User: What surface does this minibinder cover on its target, an IS110 family transposase from Allobaculum?

Target: MTIQIQKSVCAGLDVHKNNVYACVCCSVKDPKTNVDVLKLKSKKFRSNHTDLSEMCDWILEMTKKILKSQPHDPIDVYMESTGKYSTPVYNVCEEKKLIPHIVNPKHVRMITGQKTDQKDAAWIAELGINGLLRESYIPERRI

Starting binder: FLEEARREFARIERELRTASEREFFDVQIAAMRLMHDLRNEIPDEDEAQRLAPKGAGQLSREGFIRMFAEYFPAIVAALRQ

A model of the two together, with the target as the first chain:
Amino acid sequence: MTIQIQKSVCAGLDVHKNNVYACVCCSVKDPKTNVDVLKLKSKKFRSNHTDLSEMCDWILEMTKKILKSQPHDPIDVYMESTGKYSTPVYNVCEEKKLIPHIVNPKHVRMITGQKTDQKDAAWIAELGINGLLRESYIPERRI
Amino acid sequence: FLEEARREFARIERELRTASEREFFDVQIAAMRLMHDLRNEIPDEDEAQRLAPKGAGQLSREGFIRMFAEYFPAIVAALRQ
Repeated sequence: MTIQIQKSVCAGLDVHKNNVYACVCCSVKDPKTNVDVLKLKSKKFRSNHTDLSEMCDWILEMTKKILKSQPHDPIDVYMESTGKYSTPVYNVCEEKKLIPHIVNPKHVRMITGQKTDQKDAAWIAELGINGLLRESYIPERRI
Repeated sequence: FLEEARREFARIERELRTASEREFFDVQIAAMRLMHDLRNEIPDEDEAQRLAPKGAGQLSREGFIRMFAEYFPAIVAALRQ
């Protein structure tokens, strides 16, 4: 039995108090080699509601530009929980019909060591497009 | 830089081969991070993106280890351009 998880697009967000770094990752088939290649685009946004709405629109627009006529599922958007800072981002993503997920990727030391101080959205998106993110359960309520 | 990367590559590959089922995911994430960090050093962004792993979470344990072993020479070649 083969379980296939094939995503054409996802986004990773690095949510801070005043800023959100977003990265859209698309899997695009190279017409010459017939091999999938990842295309990543990143942009920084402020954390206010207007700019978060713009961020979601940017994710949708970049997906259209990169995938063009290729169909895709609703876009999964991954972010780490940063407590009260991630909740508004999650909510705006839902308003814009994106599929937000709170995830807990493992943090490991790399050869530079200092990179552990800064998570970027591209890392989260790369894990997401590869199916290597585990969603954190966050009990919303009693409903 | 390449010397340290080779040591880390060898260490992570060894950990991938010896990890328990419970440990394998954590080592797999470390392997993904090393590949990500090395690609950030490639000057040609298009080439770096071509080397990004795809479908890694769907590979068997042995398939992931093989992919990891094959990616290091490719990244080294890209860095020497």

Advisor: The binder's second helix lies across target W123, L132 and the loop around I111, while a binder loop follows target N130 and the strand around L38. Structures and outcomes here are all computed, with nothing measured. Each candidate alters the parent sequence, meaning the best design so far.

User: Binder D26 touches target K106, E45 grazes target L40, and A52 meets target L38. Is D26→W with E45→P and A52→G worth pursuing?

Advisor: No, predicted binding is far worse. W26 reaches target H107 and I111, but P45 and G52 hold nothing steadily, and binder E8 and L34 lose I111. Lost packing and a proline in a helix may both contribute.

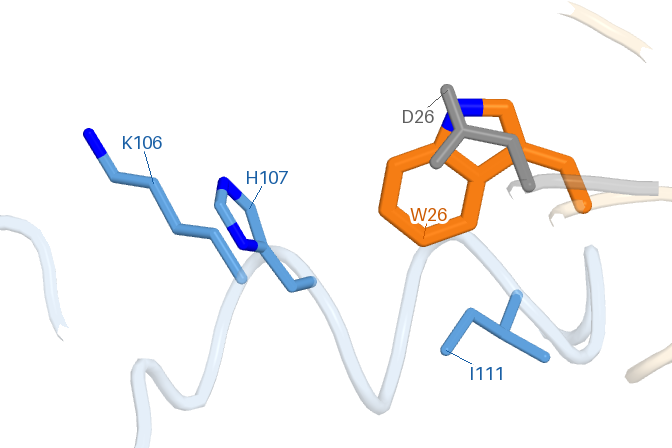
D26→W is shown with target K106, H107 and I111, the old side chain gray, the new orange and the target blue. Only one of the repeated predictions is pictured each time, with dashes for its possible hydrogen bonds; the text counts only contacts that most of the models share.

User: Binder F25 rests on target L132 and R134, R39 pairs with target E126, and Q58 touches target I5. Is F25→Y with R39→N and Q58→W a downgrade?

Advisor: Yes, a large predicted downgrade. Y25 adds hydrogen bonds and W58 meets target Q4, Q6 and G131, but N39 loses the salt bridge, one plausible cause.

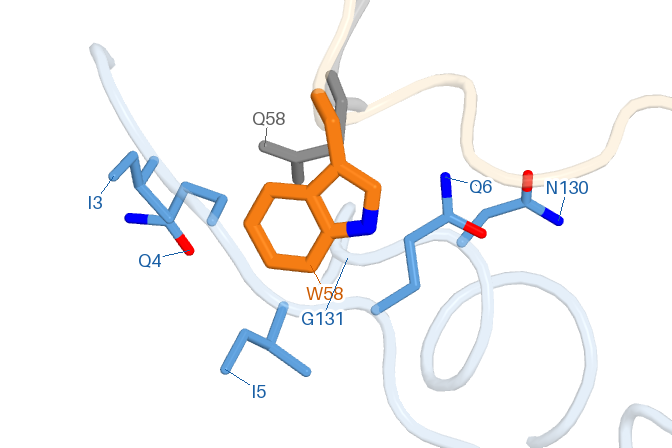
Q58→W is shown with target Q4, I5, Q6 and G131.

User: Does F25→Y alone, against target L132 and R134, strengthen or weaken binding?

Advisor: It is predicted to strengthen it, and this becomes the parent sequence. Tyrosine keeps both contacts and hydrogen-bonds to the L132 backbone, while binder R33 gains a salt bridge with target D120. Either addition may help.

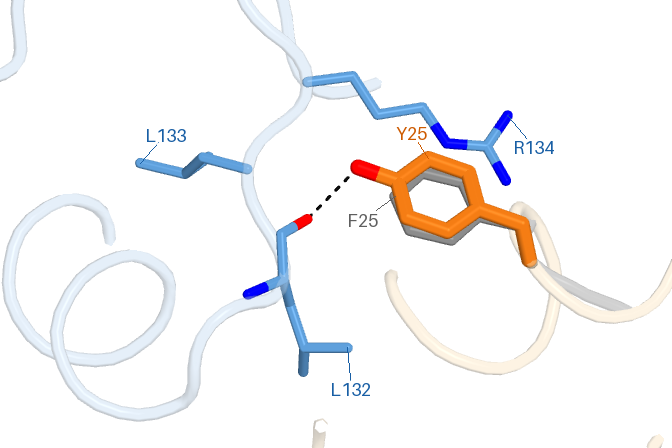
F25→Y is shown with target L132, L133 and R134.

User: Binder R33 contacts target M110, D120 and W123, A52 touches target L38, and K54 lines target D36 to L38. Say whether R33→K with A52→F and K54→R raises binding.

Advisor: It doesn't; predicted binding falls. F52 adds target L40 and E126, but K33 loses target D120 and R54 leaves target V37. Those losses may outweigh the added packing.

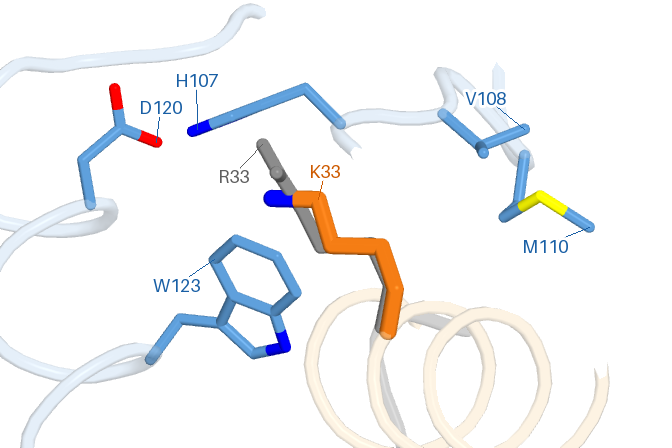
R33→K is shown with target M110, D120 and W123.

User: Binder G57 hydrogen-bonds to target N130, backbone to backbone. Does G57→A weaken or strengthen the association?

Advisor: It weakens the modelled association. The bond survives and the methyl meets target G131, but binder K54 loses target V37, suggesting a shifted loop.

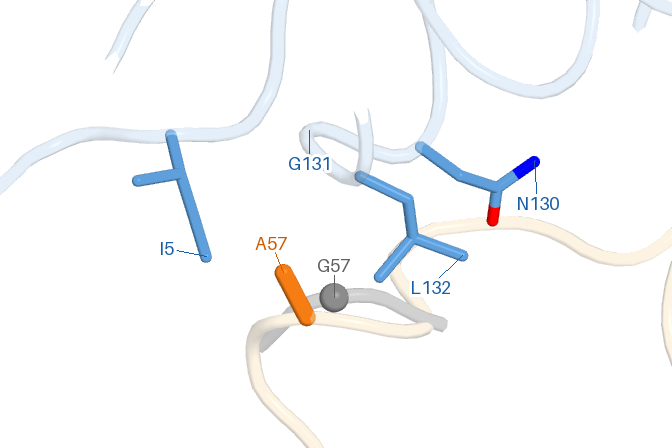
G57→A is shown with target N130, G131 and L132.

User: Binder H36 touches target A122 and W123 and bonds to the backbone of target K119. Is H36→F worth pursuing?

Advisor: Not for binding, which is predicted to stay about level. Phenylalanine lies against all three, so nonpolar packing may offset the lost hydrogen bond.

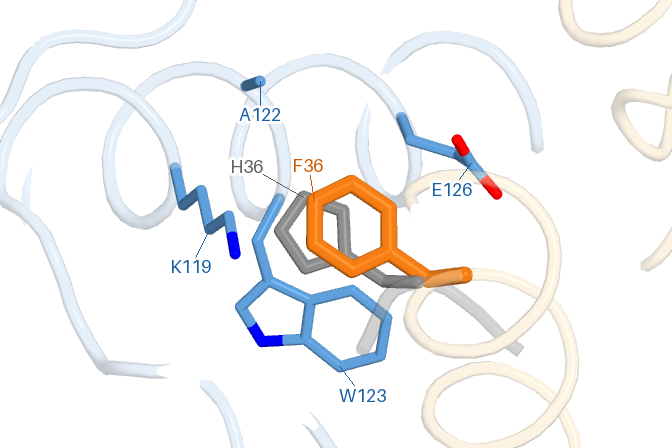
H36→F is shown with target K119, A122 and W123.

User: Is G57→Q, at that backbone link to target N130, a downgrade?

Advisor: Yes, a predicted downgrade. Like alanine, glutamine keeps the bond and reaches target G131. In this parent sequence, the loop may prefer glycine's flexibility.

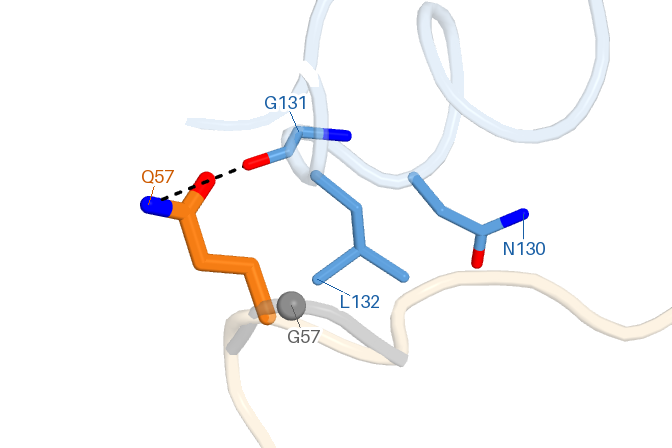
G57→Q is shown with target N130, G131 and L132.

User: Binder A30 and L34 touch target M110, L34 also meets target I111, and H36 sits by target W123. Does A30→P with L34→F and H36→N strengthen or weaken binding?

Advisor: It is predicted to weaken it greatly, and the binder cannot be placed reliably. Proline may disrupt the main binding helix, though its effect isn't isolated.

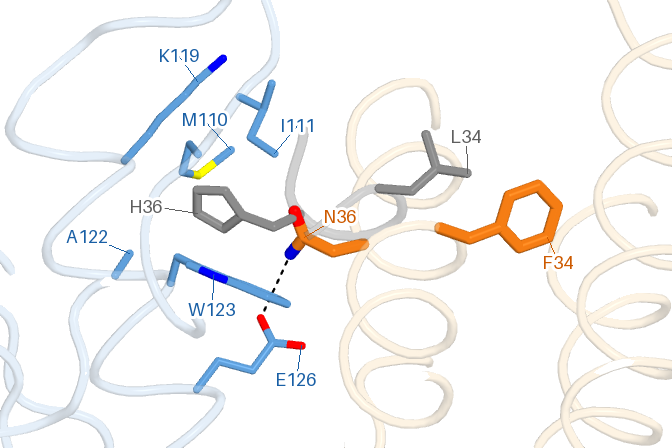
H36→N and L34→F are shown with target M110, I111, K119 and W123.

User: Binder E8 leans on target I111. Say whether E8→D raises binding.

Advisor: It doesn't; computed binding is essentially flat. D8 adds a hydrogen bond to the I111 backbone, perhaps offset by binder F1 and L34 leaving that residue.

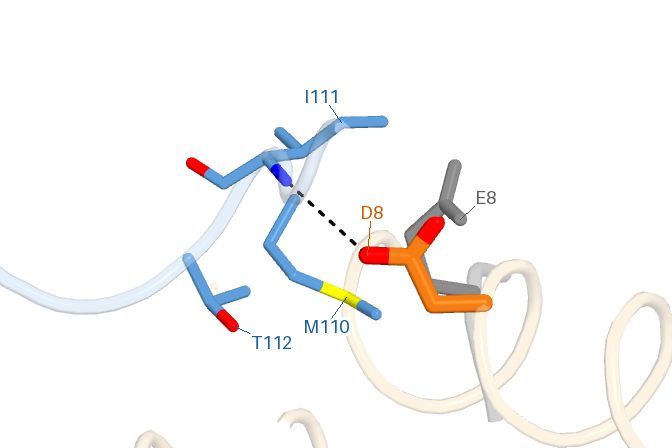
E8→D is shown with target M110, I111 and T112.

User: Binder Y25 contacts target L132 and R134, M32 covers target L127, N130 and L132, and P53's backbone bonds to N130. Does Y25→R with M32→H and P53→A weaken or strengthen the association?

Advisor: It sharply weakens the predicted association. R25 brings positive charge near target R134, and H32 and A53 both lose target N130. Repulsion and lost contacts could each matter.

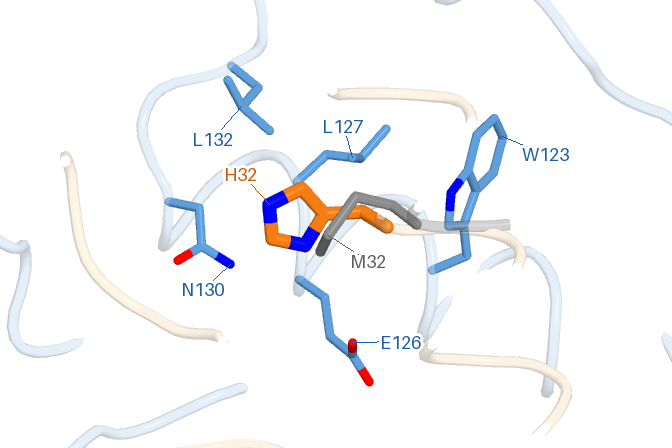
M32→H is shown with target L127, N130 and L132.

User: Binder E8 touches target I111, A56 bonds to target N130, and Q58 brushes target Q4 and N130. Is E8→D with A56→V and Q58→L worth pursuing?

Advisor: No, it is expected to bind far worse. V56 adds target L132 and L58 meets target I5, but D8 disengages, and binder I12 and L34 lose target M110. A bulkier loop may shift the helices.

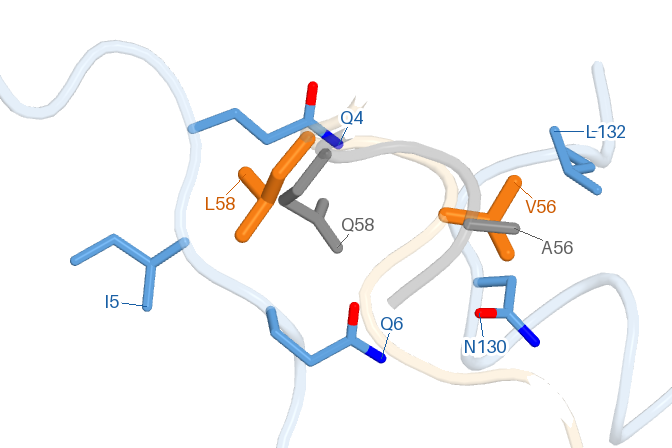
A56→V and Q58→L are shown with target I5, N130 and L132.

User: Binder K54 lies along target D36, V37 and L38. Should K54→N count as a downgrade?

Advisor: Yes, in the prediction. N54 hydrogen-bonds to target Q6, S27 and N130 but leaves D36 and V37. Lysine's long chain may fit the strand better.

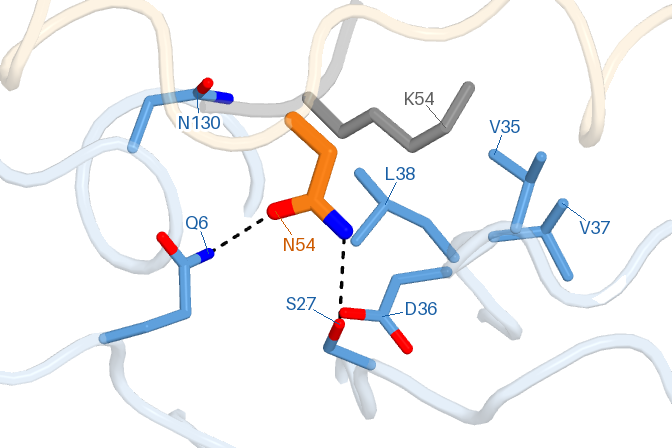
K54→N is shown with target Q6, S27, D36, V37 and L38.

User: Binder F1 rests on target I111. Does F1→Y strengthen or weaken binding?

Advisor: It is predicted to weaken it. Tyrosine only skims I111, perhaps because its hydroxyl suits that nonpolar spot poorly.

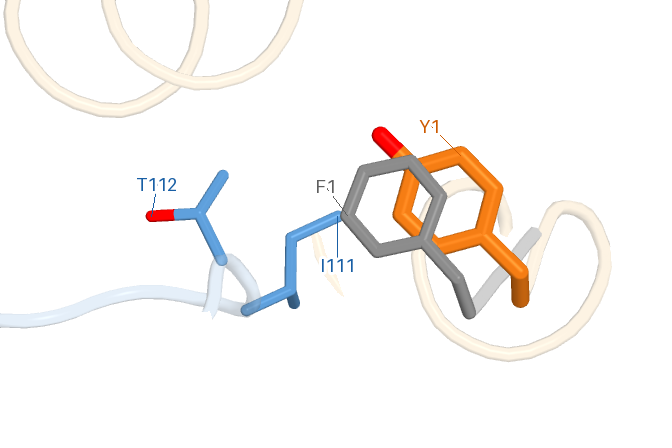
F1→Y is shown with target I111 and T112.

User: Binder D26 touches target K106. Say whether D26→N raises binding.

Advisor: It doesn't; predicted binding hardly moves. Asparagine keeps the contact, suggesting the charge matters little here.

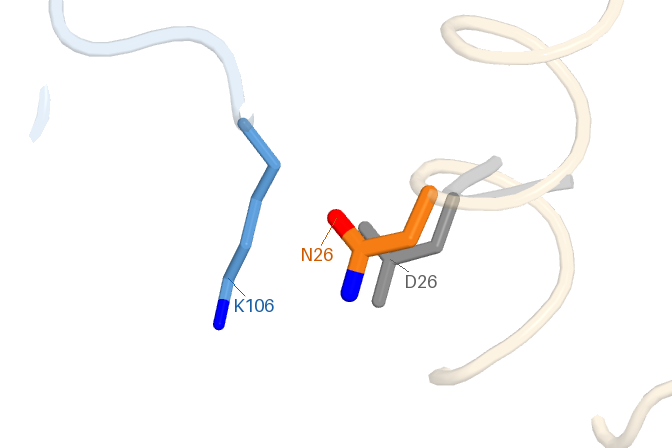
D26→N is shown with target K106.

User: Binder D37 touches target I111, R39 pairs with target E126, and K54 lines target D36 to L38. Does D37→P with R39→V and K54→I weaken or strengthen the association?

Advisor: It greatly weakens the modelled association, leaving no dependable arrangement to inspect. A helix-breaking proline and removal of the salt bridge are both plausible causes.

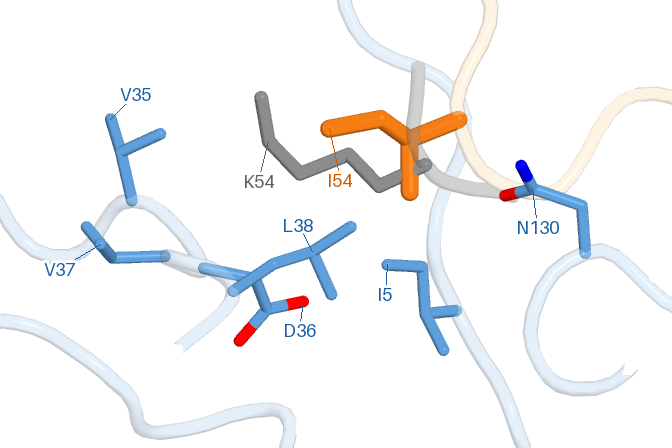
K54→I is shown with target D36, V37 and L38.

User: Binder Y25 contacts target L132 and R134, M35 has no lasting contact, and A52 touches target L38. Is Y25→L with M35→L and A52→I worth pursuing?

Advisor: Yes, it is predicted to bind better and becomes the parent sequence. L25 keeps the packing without the hydrogen bond, L35 stays off the target, and I52 adds target L40 and E126. That wider coverage may help, but phenylalanine makes the same contacts in a losing candidate, so no single change earns the credit.

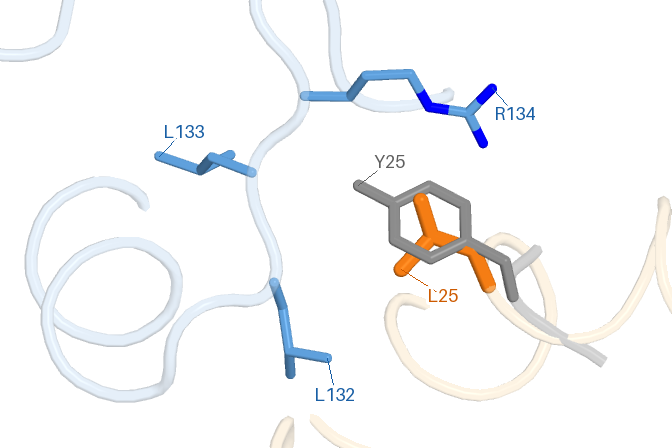
Y25→L is shown with target L132, L133 and R134.

User: Binder F1 touches target I111, H36 now contacts target A122, W123 and E126, and G57 bonds to target N130. Is F1→M with H36→F and G57→A a downgrade?

Advisor: No, it is a predicted upgrade, and all three are kept. M1 meets target T112, F36 covers target K119, A122 and W123, and A57 adds target G131. Alone in the earlier parent sequence, H36→F is neutral and G57→A unfavorable. M1 or the altered surroundings may make the difference; the contacts don't settle it.

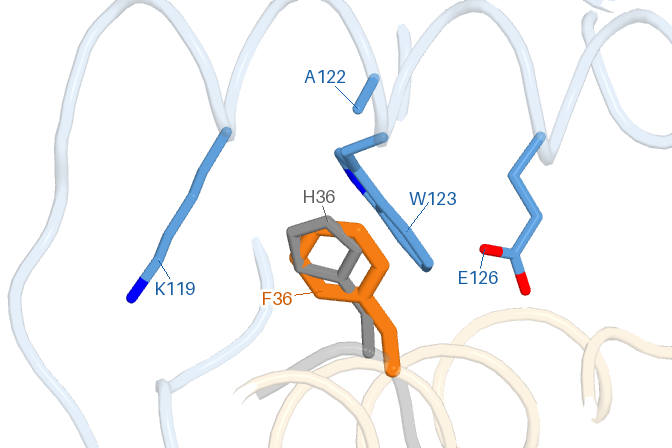
H36→F is shown with target K119, A122, W123 and E126.

User: Which design is best overall?

Advisor: That candidate, predicted to bind far better than the start, with a confidently modelled interface. It carries F1→M, F25→L, M35→L, H36→F, A52→I and G57→A.

Final binder: MLEEARREFARIERELRTASEREFLDVQIAAMRLLFDLRNEIPDEDEAQRLIPKGAAQLSREGFIRMFAEYFPAIVAALRQ

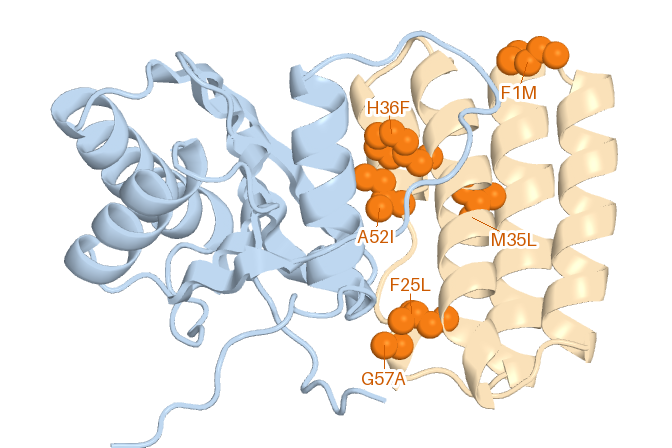
The final complex has the target pale blue and the binder pale orange, with side chains that differ from the start as orange spheres.

User: What does this target want from a binder?

Advisor: The predictions favor an intact second helix, with binder I29, M32, R33 and a ring at 36 around target W123, and binder R39 paired with target E126. Binder position 25 suits tyrosine or leucine against target L132 and R134.

In the binder's loop, they favor backbone hydrogen bonds from 53 and 55 to 57 to target N130, lysine at 54 along the target strand, and probably isoleucine at 52 against target L38 and L40.

They discourage tyrosine at binder position 1, asparagine at 54, and replacing G57 on its own. Helical prolines, positive charge beside target R134 and removal of binder R39 also look unfavorable, though that evidence comes only from combined changes.